The target is a PqqD family peptide modification chaperone from Allosaccharopolyspora coralli.

Target sequence: MKVNLCRHVTHSAFPDGSAVLLDGKAGRYWQLNETGNLMLKHLLSGQSATETARLMGSELPVSPAQLEHDLAILITQLESANLVRRKK

Starting binder: SFLEKNKDKGAYFAPGGEITPEEQQFLKDFLELMEEREELKKEYSEEEVNKRLKKKREKIEKKLEKIIKKAKKAGEPKPKSSLMDYVIEYFKNN

A model of the two together, with the target as the first chain:
């Protein structure tokens, strides 16, 4: 599954690898830790959740299956917050 | 799955707080400065990076002072977001 950032959302990373999503429409922001931000960066670059899990699984001591599960949860949370939309 | 509760082992995503339109534009400008700073640090010493970004930093710091002064004049406590707290600490320490 691929996603795009909603137009009203700005994505910015801190030096420690964590990030914020600034929601200009809602007047609020959201936080991502380093792992969540890495997931999002892969998805925004056009990679599927499956491909993202494979790439991250080669670098982390976490199975690709667990990563794919976590990715699905993250995408649902981001959609529910109106921060991303699924790409056809 | 571990996303929301265990920051040490998985992805973490959470609401951060409310921001005004003025704070929003300010935070965007500040975070762009931080990104530019990180890119420059790949090639230059911290001293040279600070020199190259001095004017942009001063402009952003002046905007922060206006936001703080406006909140103070209104009798409000410090801004409600931990992100604004982070920025305030950044300028105290850097």
């Amino acid at each position: 599954m691929k996603v795009n950032l909603c137009r009203h959302v700005t994505h910015s990373a801190f030096p420690d690898g964590s990030a914020v999503l600034l929601d200009g429409k809602a007047g609020r922001y959201w936080q991502l830790n380093e792992t969540g931000n890495l997931m999002l960066k892969h998805l925004l670059s056009g990679q599927s959740a499956t491909e993202t899990a494979r790439l991250m699984g080669s670098e982390l001591p976490v199975s690709p299956a667990q990563l794919e599960h976590d990715l699905a949860i993250l995408i649902t949370q981001l959609e529910s917050a109106n921060l991303v939309r699924r790409k056809k | 799955s571990f996303l929301e509760k265990n920051k040490d082992k998985g992805a973490y995503f959470a609401p951060g707080g409310e921001i005004t339109p003025e704070e929003q534009q300010f935070l965007k400008d500040f975070l762009e400065l931080m990104e530019e700073r990180e890119e420059l640090k790949k090639e230059y010493s911290e001293e040279e990076v600070n020199k190259r970004l001095k004017k942009k930093r001063e402009k952003i710091e002046k905007k922060l002072e206006k936001i703080i002064k406006k909140a103070k004049k209104a009798g409000e406590p410090k801004p409600k977001s931990s992100l604004m707290d982070y920025v305030i600490e950044y300028f105290k320490n850097n």

All structures and binding outcomes here are computed predictions, not measurements.

## Candidate 1

In the binder's first helix, K28 rests on target T10, while E35 has no steady partner. What does K28R/E35Y do?

Prediction: The candidate binds better and becomes the incumbent, the design that later substitutions build on. R28 loses steady contact, but Y35 hydrogen-bonds to the backbone of target A13 and packs against target P15, the likelier source of the gain.

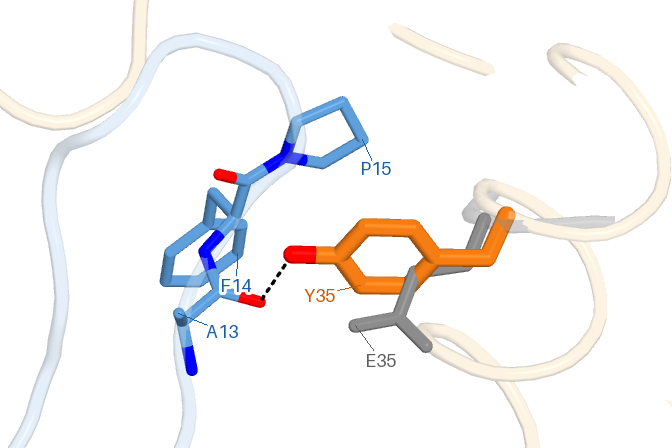
E35Y beside target A13, F14 and P15, with the old side chain gray, the new orange and the target blue. These views use one predicted model apiece and draw its polar contacts as dashes; the discussion ignores those that don't recur across predictions.

## Candidate 2

On the binder's strand, F13 nestles among target W30, L32, L74, Q77, L78 and L83, and G16 pairs backbones with target Y29. How does F13H/G16D fare?

Prediction: Affinity falls sharply, and no reliable pose emerges. Polar histidine may suit the greasy pocket poorly, or aspartate may disturb the pairing.

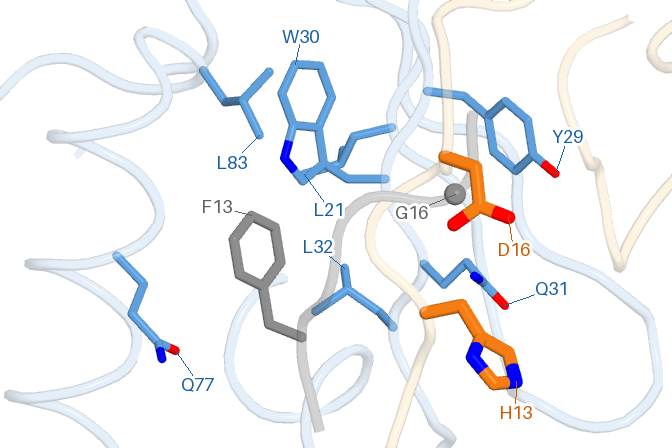
F13H/G16D overlaid on the earlier pose, near target Y29, W30 and L32.

## Candidate 3

Binder K7 makes a backbone-mediated hydrogen bond to target N33, and binder G17 pairs with target Y29. Does K7S/G17H help or hurt?

Prediction: It is expected to hurt. H17 keeps the pairing and leans on target Y29, but S7 lets go and binder G16 loses its hydrogen bonds to that tyrosine, perhaps loosening the strand.

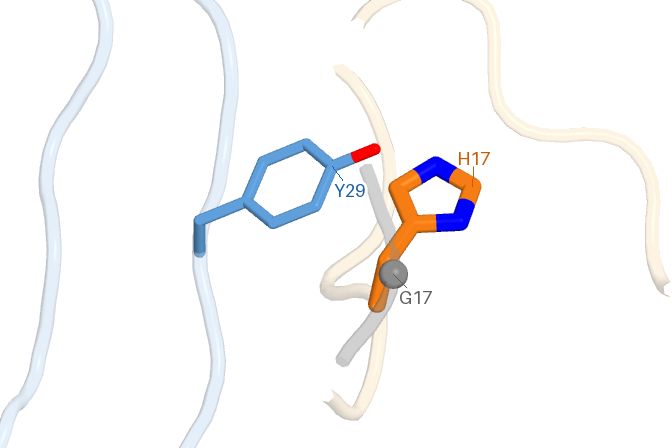
G17H beside target Y29.

## Candidate 4

Binder F2 only grazes target Q31, while binder Y35 contacts target A13 and P15. What follows from F2L/Y35K?

Prediction: Binding is worse. Neither new residue holds the target steadily, and losing the tyrosine ring is a plausible cause.

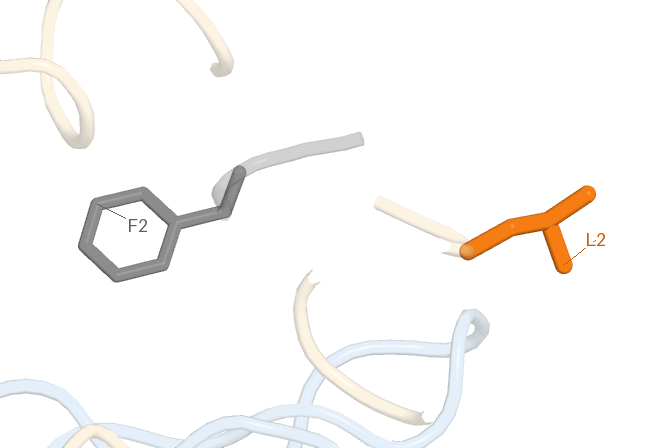
F2L, with no target residue close enough to draw.

## Candidate 5

Binder I19, just past the strand, pairs with target G27 and packs against it and target R28 and Y29. What if Y35K, at the residue touching target A13 and P15, comes as I19V/Y35K?

Prediction: Affinity falls. V19 preserves the isoleucine's contacts, whereas K35 finds no partner and binder M34 slips off target F14 and P15. The repeated loss casts suspicion on Y35K.

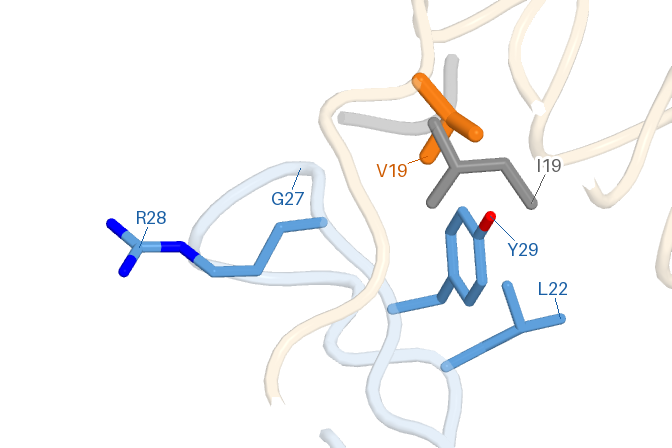
I19V beside target L22, G27, R28 and Y29.

## Candidate 6

Binder L3 lies against target S18 and Q31, and binder A14 pairs backbones with that glutamine. How does L3V/A14Y compare?

Prediction: The candidate binds worse. Y14 adds packing on target Q31, but the shorter V3 loses its hold and binder A11 leaves target T35. Those losses may outweigh the gain.

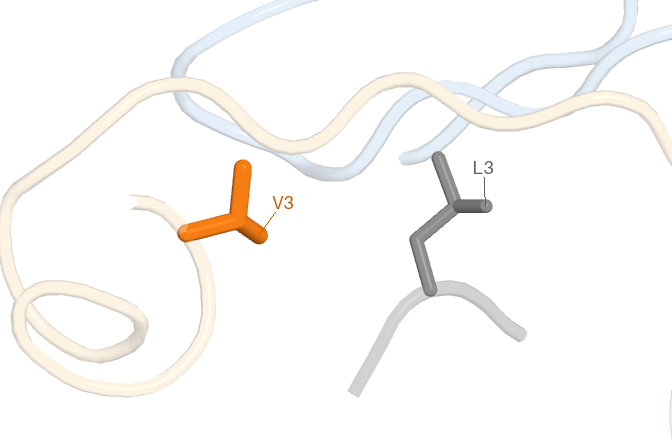
L3V, with no target residue within drawing range.

## Candidate 7

Binder G17 meets target Y29 through backbone alone, and helical Q24 of the binder brushes target D23 and G24. What does G17E/Q24M bring?

Prediction: Affinity rises, making this the incumbent. E17 keeps the pairing and adds a hydrogen bond and packing with target Y29. Flexible, nonpolar M24 spreads over target L22, D23, G24 and G27. Either or both could explain the gain.

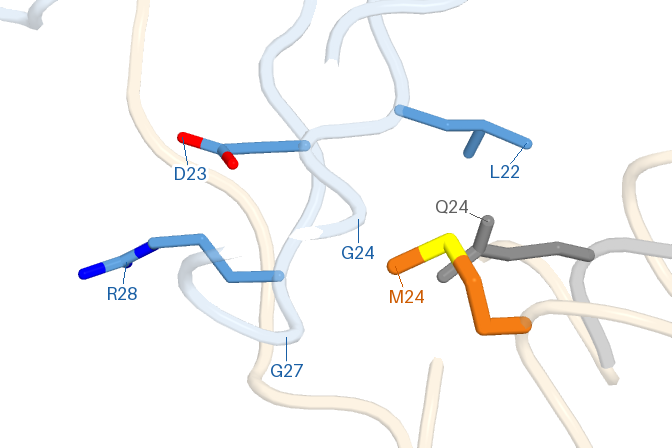
Q24M against target L22, D23, G24, G27 and R28.

## Candidate 8

Binder loop residue A11 sits on target T35 and M39, while binder R28 skims target T10, L22 and G24. Does A11P/R28K matter?

Prediction: Binding is about the same, so the incumbent stays. P11 additionally reaches target D70, and K28 remains peripheral. Both swaps appear tolerated.

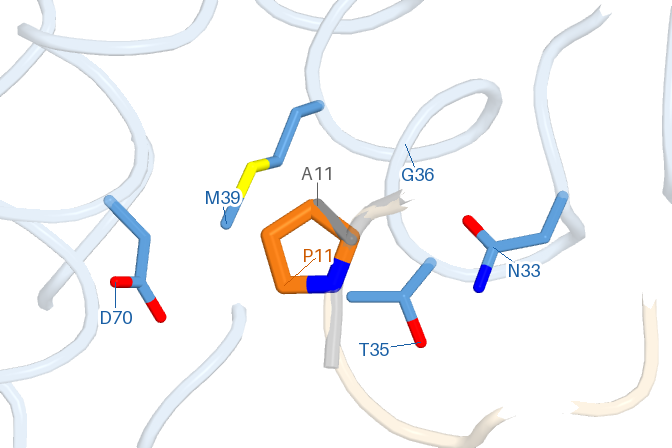
A11P near target T35, M39 and D70.

## Candidate 9

Along the binder's strand, F13 fills the hydrophobic pocket, P15 touches target W30, and G16 and E17 pair with target Y29. What comes of F13M/P15R/G16L/E17L?

Prediction: The candidate binds far worse and cannot be placed with confidence. Rewriting so much of the strand probably disrupts both pocket filling and pairing.

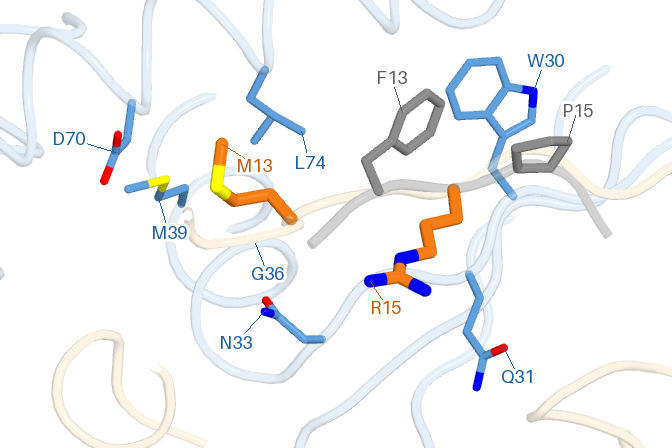
F13M and P15R near target W30, Q31 and L74.

## Candidate 10

Binder L3 touches target F14, and binder L83 touches target F14 and Y29. Binder Y12 and I19 pair with target N33 and G27, respectively. What about L3Q/Y12Q/I19E/L83Q?

Prediction: Affinity drops steeply, leaving no trustworthy pose. Making three aliphatic side chains polar plausibly weakens hydrophobic packing, though no substitution can be singled out.

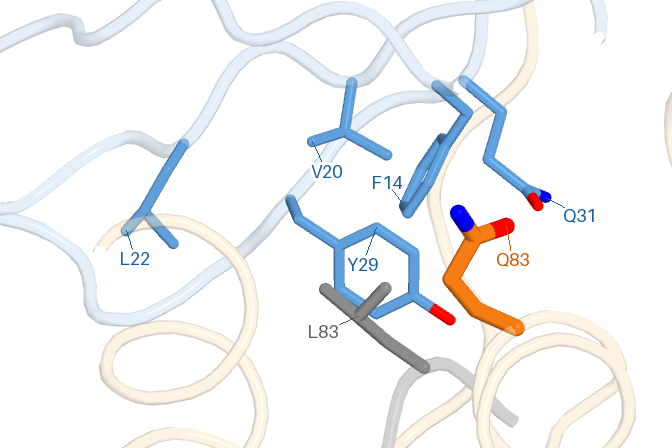
L83Q near target F14, V20 and Y29.

## Candidate 11

Binder L3 and M34 both touch target F14, and the methionine also covers target P15. Is L3M/M34Y an improvement?

Prediction: It is expected to hurt badly. M3 shifts to target Q31, Y34 retains only target P15, and binder L31 leaves target V20. Poorer coverage around target F14 may be responsible.

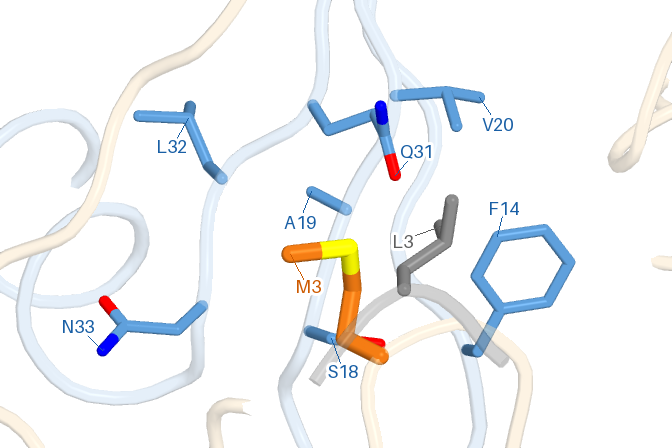
L3M near target F14, S18 and Q31.

## Candidate 12

Binder F13 reaches target L78, A81 and L83 in the pocket, and binder G16 hydrogen-bonds to target R28 and Y29. How does F13W/G16N do?

Prediction: Binding is much worse. W13 hydrogen-bonds to target Q77 but trades those three pocket contacts for target D70 and I73, while N16 loses its hydrogen bonds. The larger ring may not fit, or the strand may need glycine.

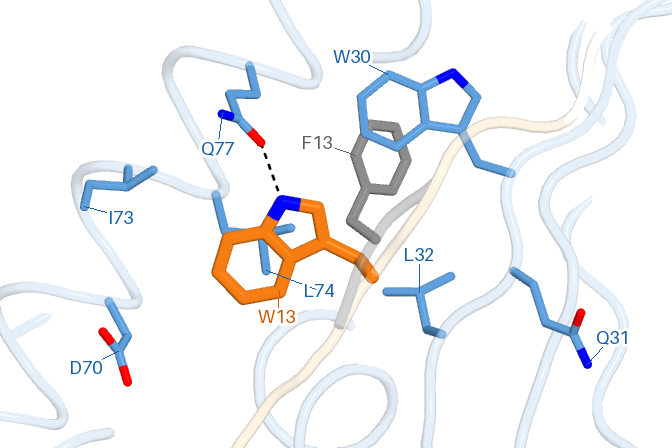
F13W among target W30, L32, D70, I73, L74 and Q77.

## Candidate 13

Binder Y12 pairs with target N33, and binder M24 covers target L22, D23, G24 and G27. What is the effect of Y12M/M24K?

Prediction: Affinity falls a long way. M12 gains packing on target G36, M39 and D70, but K24 abandons target L22 and D23 despite a hydrogen bond to target G24. Binder E17 also unpairs from target Y29, suggesting a less secure strand.

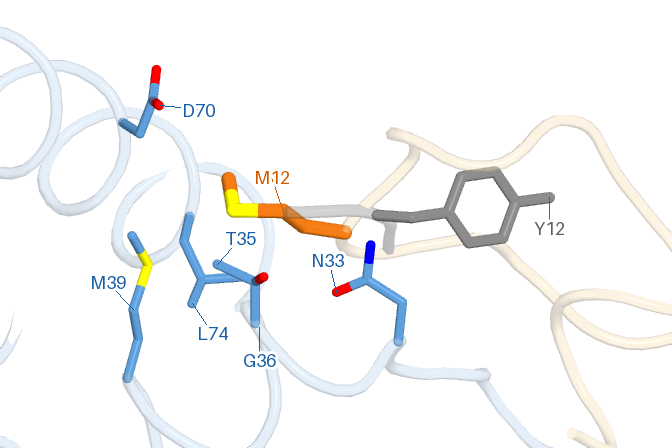
Y12M near target N33, G36, M39 and D70.

## Candidate 14

Binder A11 contacts target T35 and M39, and Y86, in the binder's third helix, contacts target F14. Where does A11G/Y86P lead?

Prediction: The candidate binds far worse. G11 keeps only a backbone-mediated hydrogen bond to target N33, and P86 has no steady contact. Proline may also distort the helix.

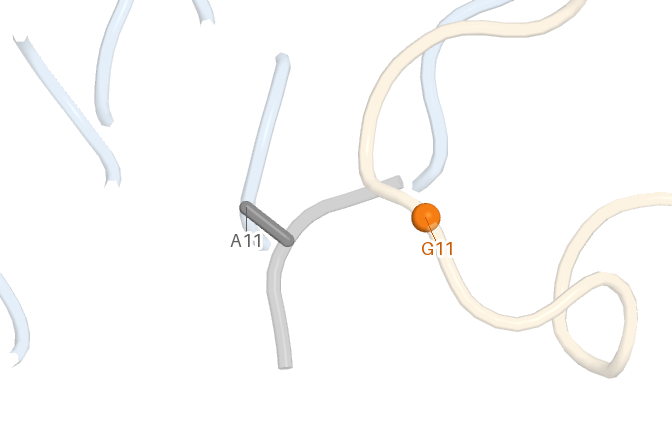
A11G, with no target residue near enough to show.

## Candidate 15

Binder E17 grips target Y29, and binder L31 lies across target S12, F14, V20 and L22. What happens with the chemically conservative E17D/L31I?

Prediction: Affinity falls sharply. D17 loses its hydrogen bonds, and I31 misses target F14 and V20. Reach and branching seem to matter even when charge and greasiness are preserved.

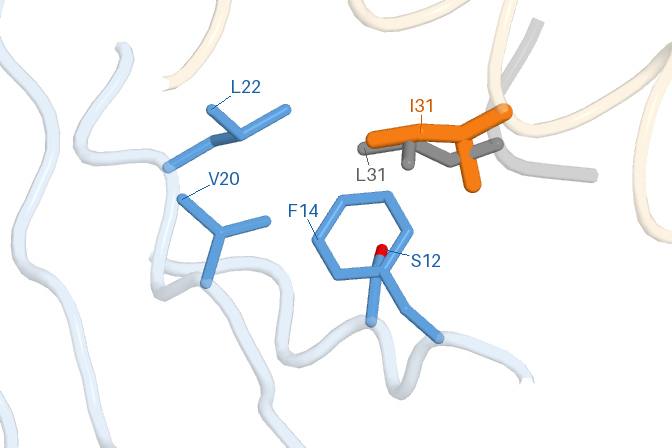
L31I beside target S12, F14, V20 and L22.

## Candidate 16

Binder E17 hydrogen-bonds to target Y29, and binder E38 rests on target P15. Does E17M/E38F pay off?

Prediction: Binding is far worse. M17 keeps pairing and packing but cannot replace the side-chain hydrogen bond, and F38 finds no steady partner. Binder G16 also unpairs from target Y29, which may add to the cost.

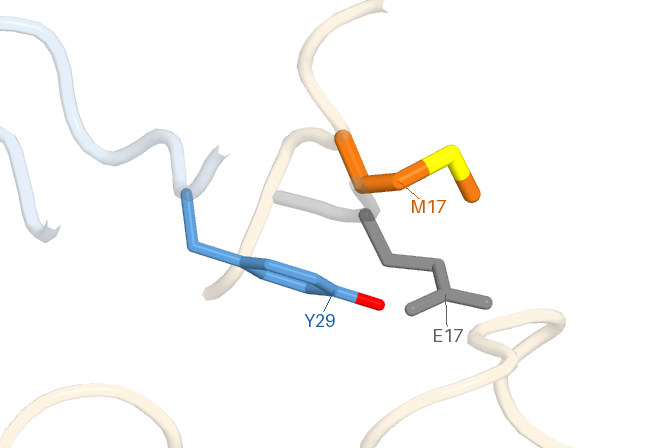
E17M beside target Y29.

## Candidate 17

Binder Y12, A14 and I19 pair with target N33, Q31 and G27, respectively, and binder S81 grazes target Y29. How does Y12D/A14Q/I19V/S81A fare?

Prediction: The candidate binds better and takes over as incumbent. The backbone pairings all survive, binder M24 gains target R28, and binder S82 hydrogen-bonds to target Y29. The substituted residues gain no contacts themselves, so the cause is unclear.

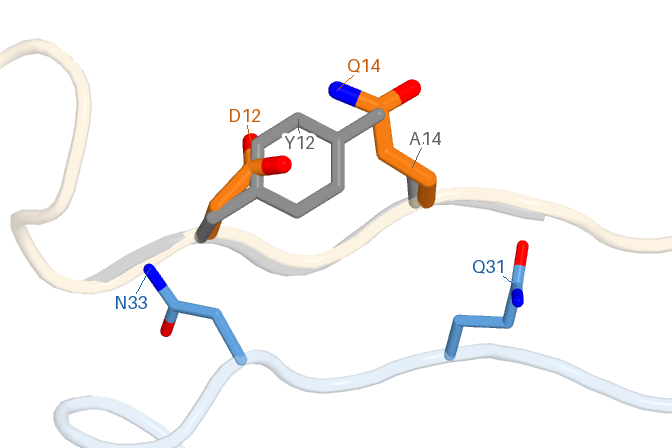
Y12D and A14Q beside target Q31 and N33.

## Candidate 18

Binder S1 has no steady partner, while binder E17 holds target Y29 by backbone and side chain. What does S1D/E17A change?

Prediction: Affinity drops heavily. D1 stays free, A17 only skims the target, and binder S82 loses its hydrogen bond to target Y29. With position 1 outside the interface, E17A is the likelier cause.

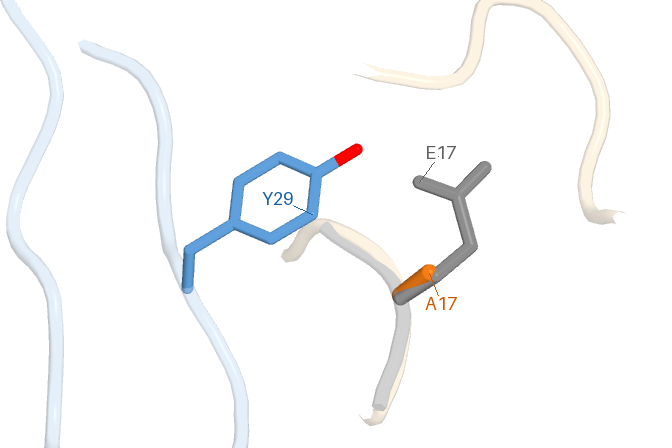
E17A beside target Y29.

## Candidate 19

Binder R28 brushes target T10, L22 and G24, while binder L31 covers target S12, F14, V20 and L22. What results from R28F/L31A?

Prediction: The pair is expected to hurt. F28 settles onto the residues that arginine brushed, but A31 keeps only target S12, and binder M34 leaves target F14 and P15. The new ring apparently cannot compensate for the missing leucine.

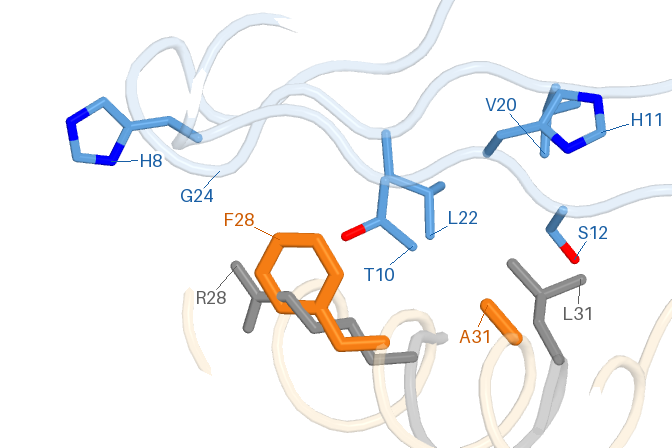
R28F/L31A near target T10, S12, V20, L22 and G24.

## What the target favors

Candidate 17 is best overall and is predicted to bind far better than the start. It carries Y12D/A14Q/G17E/I19V/Q24M/K28R/E35Y/S81A.

Final binder: SFLEKNKDKGADFQPGEEVTPEEMQFLRDFLELMYEREELKKEYSEEEVNKRLKKKREKIEKKLEKIIKKAKKAGEPKPKASLMDYVIEYFKNN

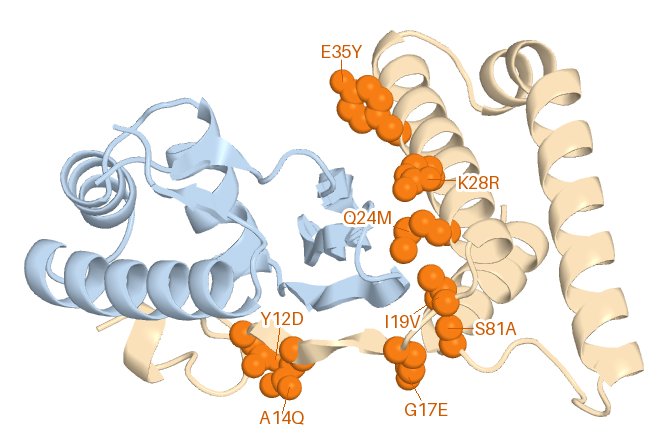
The final complex, target pale blue and binder pale orange, with side chains changed from the start as orange spheres.

The predictions favor a binder whose residues 12 to 19 pair backbones with target N33, Q31, Y29 and G27. That stretch does best with phenylalanine at 13 for the hydrophobic pocket, glycine at 16, and glutamate at 17 for target Y29. Positions 13 and 16 always change together, so their separate importance is unresolved. Positions 12, 14 and 19 accept aspartate, glutamine and valine.

Beside the strand, the predictions favor nonpolar cover: binder M24 over the target turn from L22 to R28, binder L31 on target F14, V20 and L22, and binder M34, L83 and Y86 around target F14. Tyrosine appears preferable to lysine at binder position 35, although it has no steady contact in the final model.

The predictions argue against replacing binder E17, shrinking or rebranching binder L31, making the nonpolar cover polar, and putting proline in the third helix. Because substitutions always come in groups, each preference remains an inference.